# A minibinder against an archaeal KRR1 KH domain protein

The target is the KRR1 small subunit processome component second KH domain-containing protein from a Candidatus Pacearchaeota archaeon.

Target sequence: MENIYIRKINDVRKNLKELGEKLNVKINLSKNQVTFKGDTLNEFDASRVFEAIAFGFSVKKALLLKNDDYVFRIVKIKGHTRRNLVDIKARLIGKKGKTKRVFSDTSGCELMISEAEVGIIGSSEDVQNVETAVITLIKGSKQTNMYRFLEKKNKIKKKAPLL

Starting binder: MSERQRARRRQAEKVAKKLAQAAYSKGDDETTGETVIDGAVYDFRAVRDGDDITVTPSSDDPAADVSDLGSWVYNPDTGEFRVIRRR

Predicted structure:
Amino acid sequence: MENIYIRKINDVRKNLKELGEKLNVKINLSKNQVTFKGDTLNEFDASRVFEAIAFGFSVKKALLLKNDDYVFRIVKIKGHTRRNLVDIKARLIGKKGKTKRVFSDTSGCELMISEAEVGIIGSSEDVQNVETAVITLIKGSKQTNMYRFLEKKNKIKKKAPLL
Amino acid sequence: MSERQRARRRQAEKVAKKLAQAAYSKGDDETTGETVIDGAVYDFRAVRDGDDITVTPSSDDPAADVSDLGSWVYNPDTGEFRVIRRR
């Protein structure tokens, strides 16, 4: 039985019925701790979903991971740069959130930026493209180079019905 | 091959894929998982080797039968997940 800490536990509490039904597990909450029990495969799915919620994704976006075609990738910023984390986060978000919005709009991925990490949810190919773009931005490339890269990779509309 | 054997293979395949995806998500060189399939305990070991993640089943449970399962290779760049047949 896995025990996951979730800072924003109210998001889980508000969606408890949906999470239990969609994940096919019995969910127990104790303060900020989440436990769940069910069939082994359902517990694997629940673990992935709750880890994404703990990272900061909404319940709706984390539930995409119930689909086996979707993956959750965590990129550690310090693994790719010696630069100041505040500066790198500013580059990843961009002026008025433009860069983060471009990632979401053009890639088909959901992006979440934490203090030291970047979380990415999407299909395997889309996540690979976004991870490449994120790492290149972390290493110092200009945002416009990343916009061109992602637009080139994403010729097809990315507004899938599941998102 | 019986329906029971086929179902066991499908469940093992799903576990292996989920374990490979978990290893990819965290960037770990090795990830292990333990699960029960058809009343027997199985261990799964996902190991990153270059661009691919290989998952190998094993078991110390006398009720388990790993001989029919094989191993799996997950390519996170493409999303491909393939079985490697045993002898």

All structures and binding changes described here are computed predictions, not measurements.

## Strand 5 and the middle of helix 1

The first mutant is G79->R, at a glycine in the binder's strand 5 that only grazes target S124. Introduce it and what you get is a decline in predicted binding. The mutant has no reliably modelled position on the target. The site may have little room for a side chain, or may need a backbone shape that glycine adopts easily.

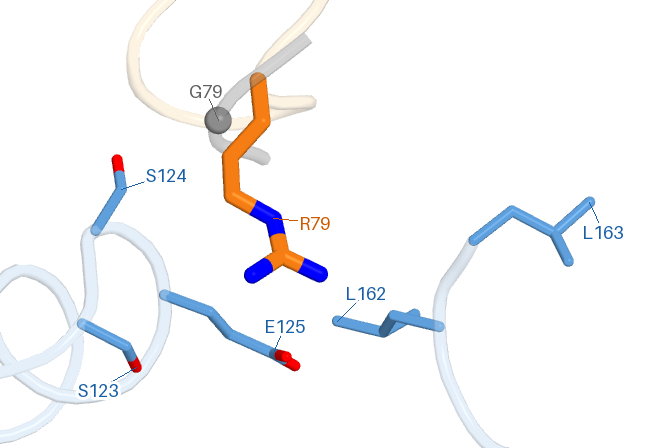
G79->R near target S123, S124 and E125, with the old residue in gray, the new one in orange and the target's residues in blue. Throughout, dashed lines are the polar contacts of just the one model drawn; some don't hold up in repeat predictions, and the text doesn't count them.

Binder K18, in helix 1, lies against target L41 and F44 and forms salt bridges with D45 and D68, despite the like charge of R48 nearby. Predicted binding with K18->V worsens. No dependable complex emerges, probably because valine has neither the reach nor the charge to engage the two aspartates.

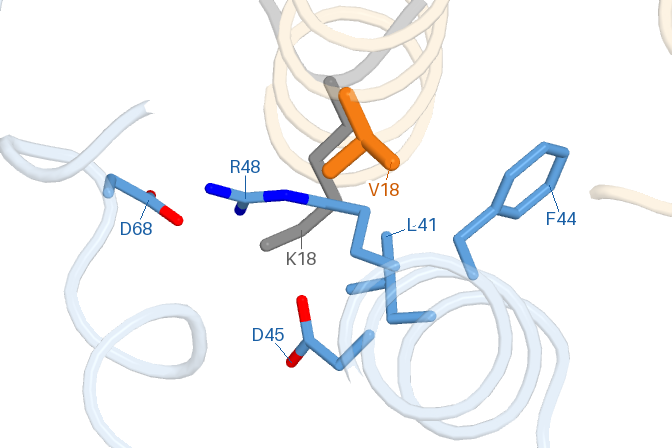
K18->V among target L41, F44, D45, R48 and D68.

K18->N offers the same aspartates a polar amide in place of the lysine. In this binder, the substitution reduces predicted binding, and the placement is again uncertain. Asparagine can donate hydrogen bonds, but a short, neutral side chain seems a poor replacement for a long, charged one.

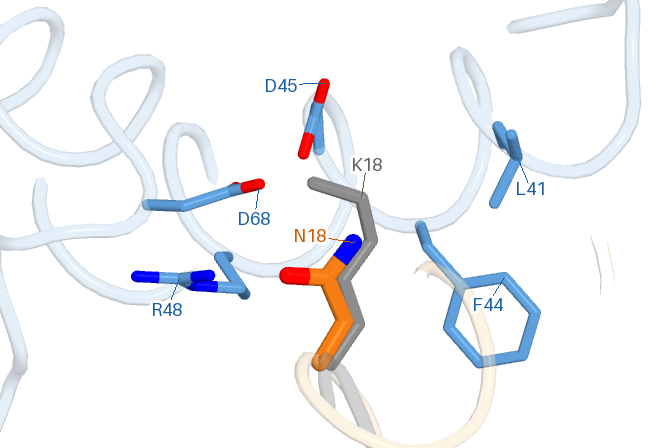
K18->N, laid onto the earlier design's pose, with target L41, F44, D45, R48 and D68.

Neighbouring binder K17 makes only marginal contact with target D68. Introduce K17->S and the prediction is a decline in binding, with no trustworthy arrangement of the two chains. So faint a contact hardly explains this, though lysine may contribute through longer-range attraction or by stabilizing the helix.

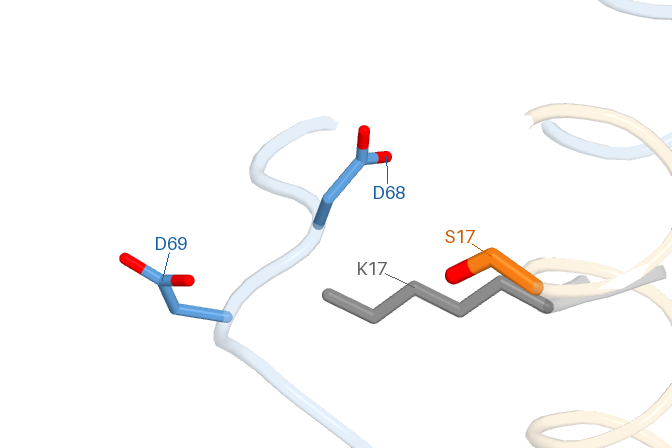
K17->S beside target D68 and D69.

G79->S puts a small polar side chain on the binder glycine that skims target S124. Computed binding worsens, and the complex cannot be placed with any certainty. Since serine fares poorly as well as arginine, the site may depend on glycine itself.

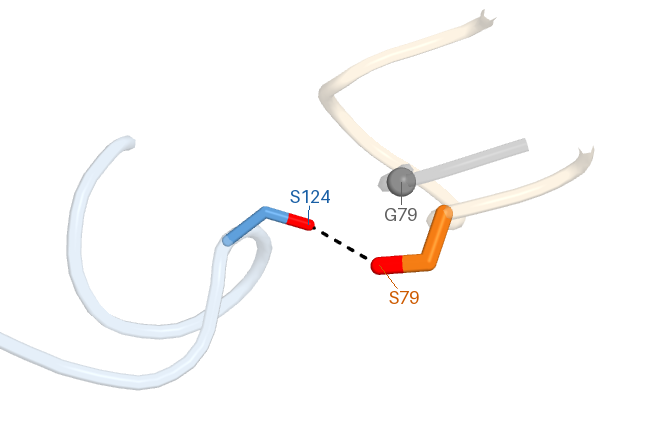
G79->S beside target S124.

K18->R exchanges the binder lysine that bridges target D45 and D68 for the other long, positive residue. The substitution does not appreciably alter predicted binding. Arginine keeps both salt bridges and the contact with F44, loses L41, and remains close to R48, while binder K17 gains a salt bridge to D68. Reach and charge together appear to be what the position requires. The baseline, the best design so far, keeps its lysine.

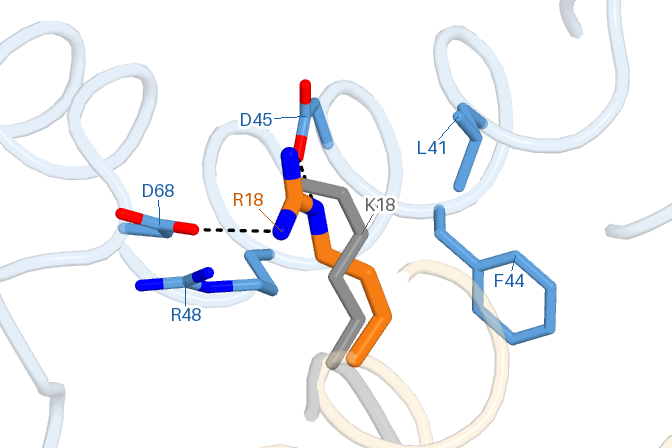
K18->R among target L41, F44, D45, R48 and D68.

## Where helix 1 meets the target's strand

Binder Y24 rests against target V71 and R73, hydrogen-bonds to R73 through its backbone, and makes another hydrogen bond to E131. Introduce Y24->W and what you get is weaker predicted binding. No convincing docked structure results. Tryptophan is still aromatic, but it lacks the hydroxyl that probably serves E131, and its larger ring system may not fit.

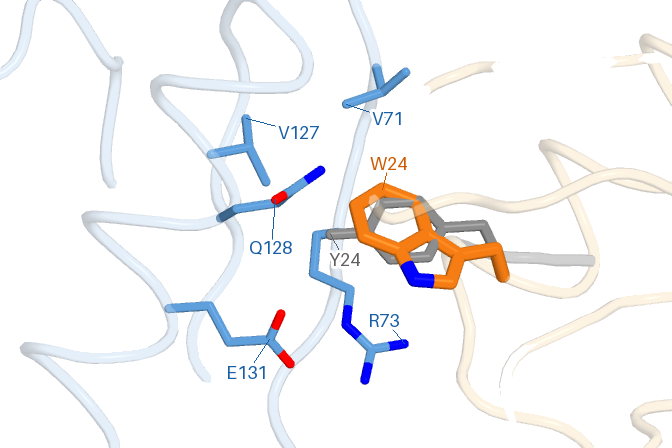
Y24->W with target V71, R73, V127, Q128 and E131.

One turn back, binder Q21 hydrogen-bonds to target R48 and the backbone of D68, and touches V71. Binding with Q21->D is predicted to worsen, and the binder's orientation becomes uncertain. Although aspartate could in principle pair with R48, it is shorter, cannot donate a hydrogen bond, and would bring negative charge toward D68.

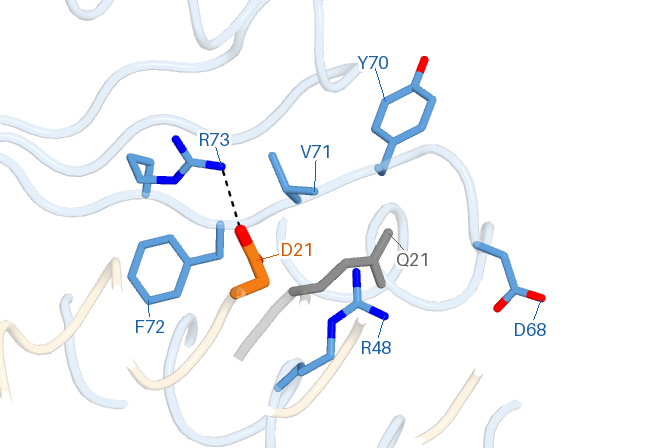
Q21->D with target R48, D68, V71 and their neighbours.

## Contacts around T40, S124 and Q128

Binder V36, in strand 1, just brushes target T40. In this binder, V36->D leaves predicted binding essentially unchanged. Aspartate is equally peripheral, which suggests that the interface asks little of this side chain. The substitution is not retained.

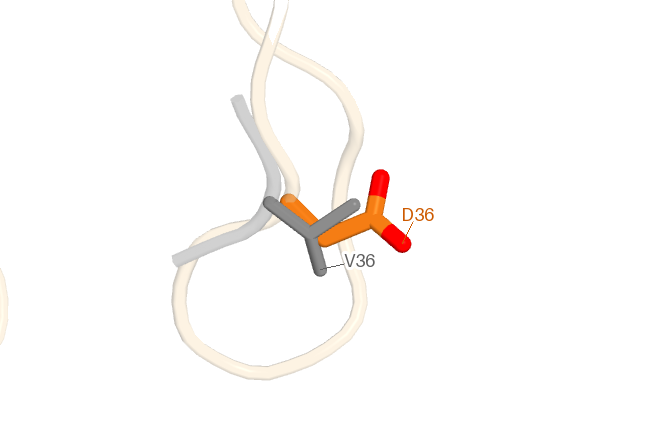
V36->D, with no target residue close enough to be drawn.

Binder D77 sits in a loop, against target Q128. Introduce D77->S and what you get is an improvement in predicted binding. Serine preserves the contact and adds a hydrogen bond to Q128. That bond may account for the gain, perhaps helped by removing negative charge near a helix that carries E125 and E131. This mutant becomes the baseline.

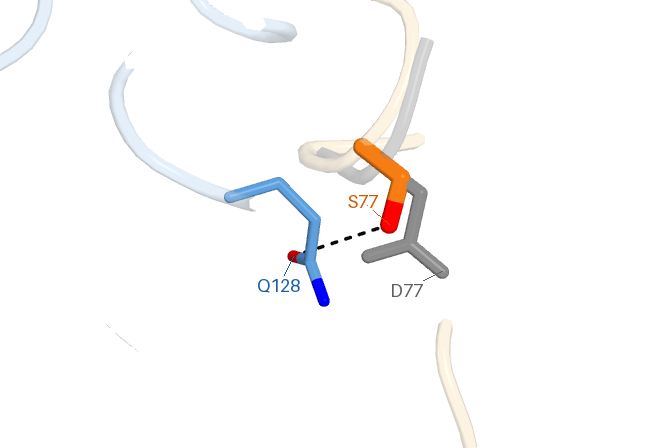
D77->S beside target Q128.

On that background, G79->L places a hydrophobic side chain where the binder's glycine scarcely meets target S124. Predicted binding worsens. Leucine does settle against S124, and contacts appear between binder S25 and target F72, binder D28 and target K76, and the backbone of binder P76 and target S124. However, binder K18 loses L41, L19 loses F44, and Q21 loses its bond to the D68 backbone. Accommodating a side chain here seems to shift the binder at the expense of its helix contacts.

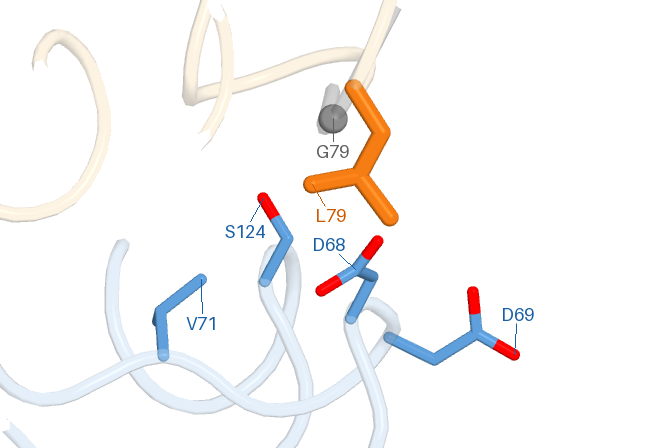
G79->L with target S124, D68, D69 and V71.

Binder V15, in helix 1, lies against the hydrophobic target pair L41 and F44. The substitution V15->L makes no real difference to computed binding. Leucine touches the same two residues, so the extra bulk is apparently tolerated without being useful. Valine stays.

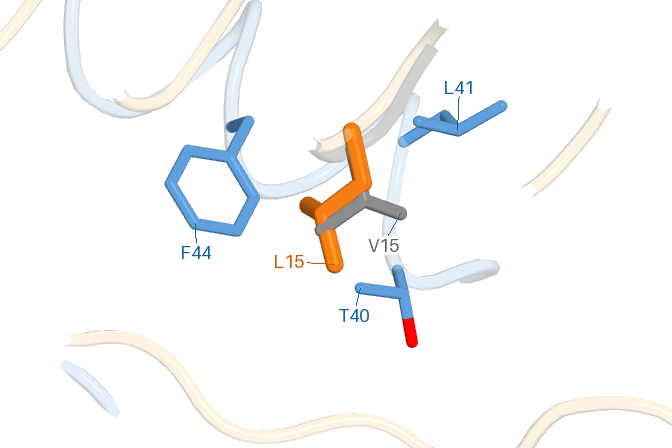
V15->L with target T40, L41 and F44.

Binder T35, in strand 1, both touches target T40 and hydrogen-bonds to it. Introduce T35->D and predicted binding improves. Aspartate makes the same kinds of contact, so the contacts alone do not explain the gain, though a carboxylate may accept the threonine's hydrogen bond more strongly. D35 joins S77 in the baseline.

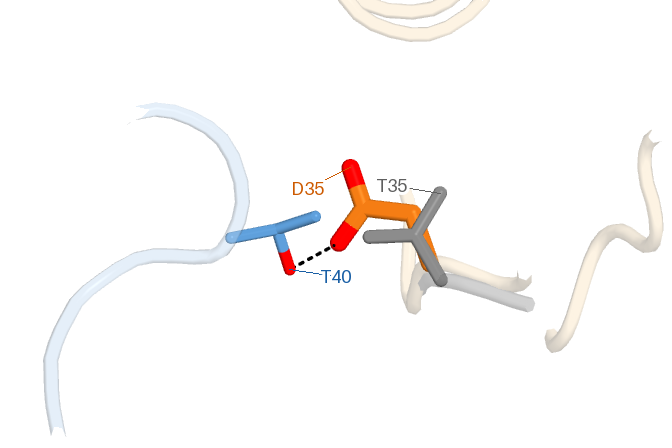
T35->D beside target T40.

## The charged and hydrophobic face of helix 1

In this baseline, binder Q21 hydrogen-bonds to target R48 and the D68 backbone. Predicted binding with Q21->K holds. Lysine keeps the backbone bond, touches V71 and forms a salt bridge with D68, as binder K17 now does too. It also trades the hydrogen bond to R48 for an encounter between like charges. These effects plausibly cancel, and glutamine is kept.

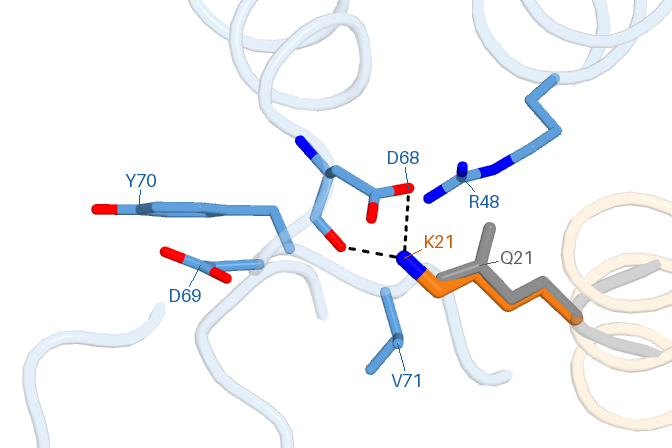
Q21->K with target R48, D68, D69, Y70 and V71.

Binder L19 leans against the ring of target F44. In this binder, L19->S sharply reduces predicted binding. Serine is left with only a glancing contact. The likely cost is lost hydrophobic cover for F44, possibly compounded by looser packing within the binder.

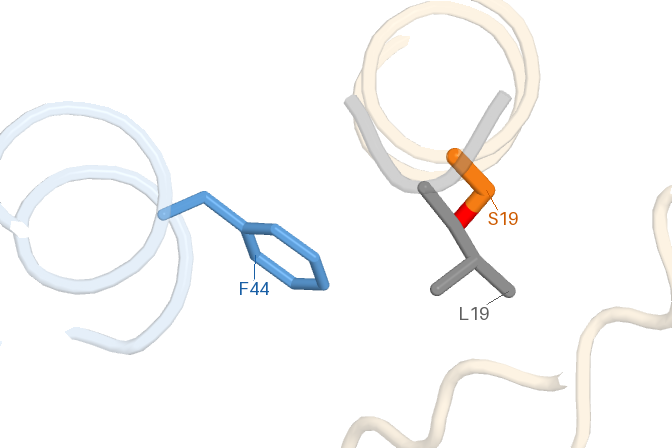
L19->S beside target F44.

K18->Q keeps much of the length of the binder lysine, which runs past target L41 and F44 to D45 and D68, but removes its charge. Introduce it and what you get is a steep decline in predicted binding, with no credible bound arrangement. Of the replacements tried here, only arginine sustains the prediction, which points to the salt bridges as the essential feature.

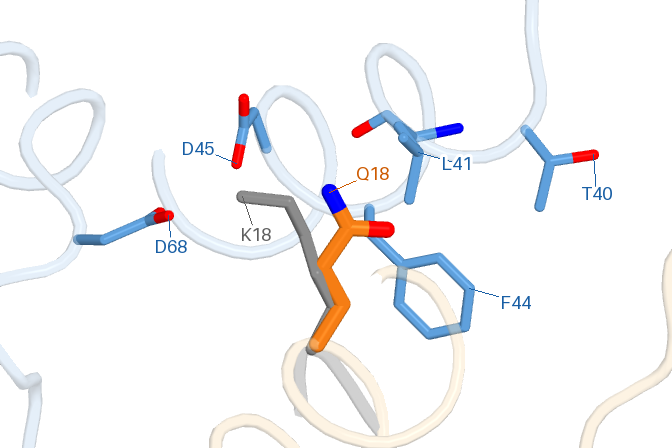
K18->Q, laid onto the earlier design's pose, with target T40, L41, F44, D45 and D68.

Binder K26 forms a salt bridge with target E51. Binding with K26->R is expected to stay about the same. Arginine gives up the bridge and lies against I74 instead, so one contact may compensate for the other. The baseline retains K26.

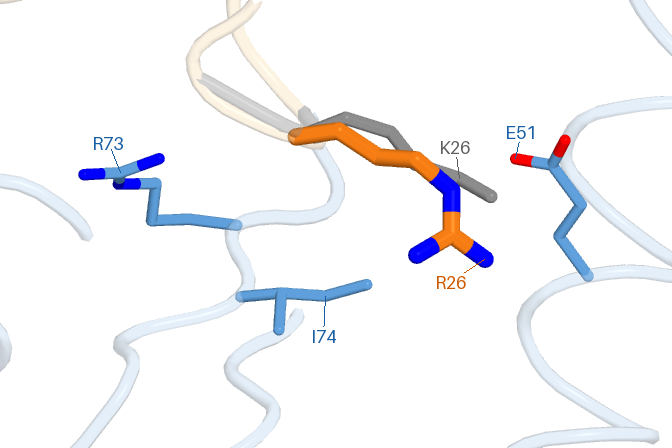
K26->R with target E51, R73 and I74.

Earlier in the helix, binder Q11 touches target L41. In this binder, Q11->R boosts predicted binding. Arginine maintains that contact and reaches D39 to form a salt bridge, which probably outweighs the accompanying loss of contact between binder V15 and target F44. The substitution is carried forward.

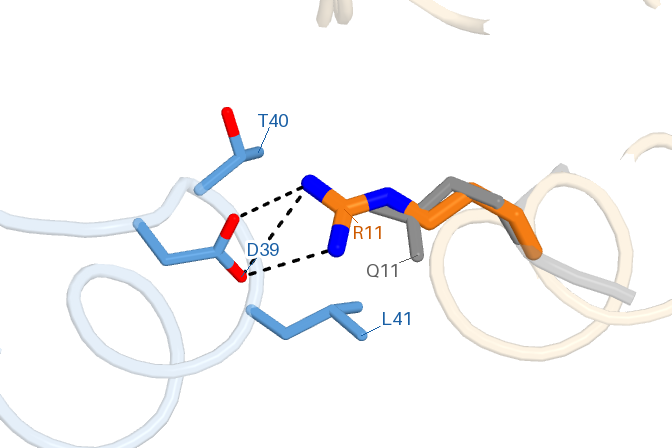
Q11->R with target D39, T40 and L41.

## What the target asks of a binder

The best design carries Q11->R/T35->D/D77->S. Its interface is modelled with confidence, and its predicted binding is far better than that of the starting binder.

Final binder: MSERQRARRRRAEKVAKKLAQAAYSKGDDETTGEDVIDGAVYDFRAVRDGDDITVTPSSDDPAADVSDLGSWVYNPSTGEFRVIRRR

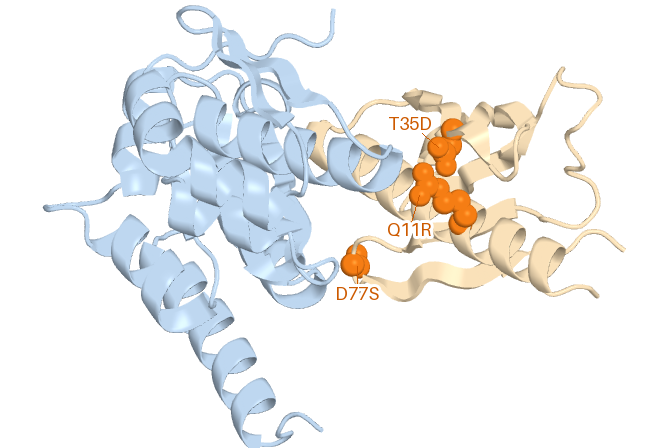
The final complex, with the target in pale blue, the binder in pale orange and the side chains that differ from the start as orange spheres.

The predictions favor a helix that covers target L41 and F44 while delivering positive charge to the surrounding aspartates. Binder position 18 needs lysine or arginine for D45 and D68, arginine at 11 adds D39, and K17 is best retained. Leucine at 19 covers F44, while valine or leucine serves at 15.

Further along, the predictions favor a long hydrogen-bond donor at 21 and tyrosine at 24, facing target V71, R73 and E131. Binder S25 bonds to the backbone of target F72 and I74, although it was never varied, and position 26 accepts lysine or arginine. Outside the helix, short polar side chains do well: aspartate at 35 for target T40, and serine at 77 for Q128.

The changes to avoid, by the same predictions, are a neutral residue at 18, serine at 17 or 19, aspartate at 21, tryptophan at 24, and replacing the glycine at 79, where small, charged and hydrophobic side chains all fare worse.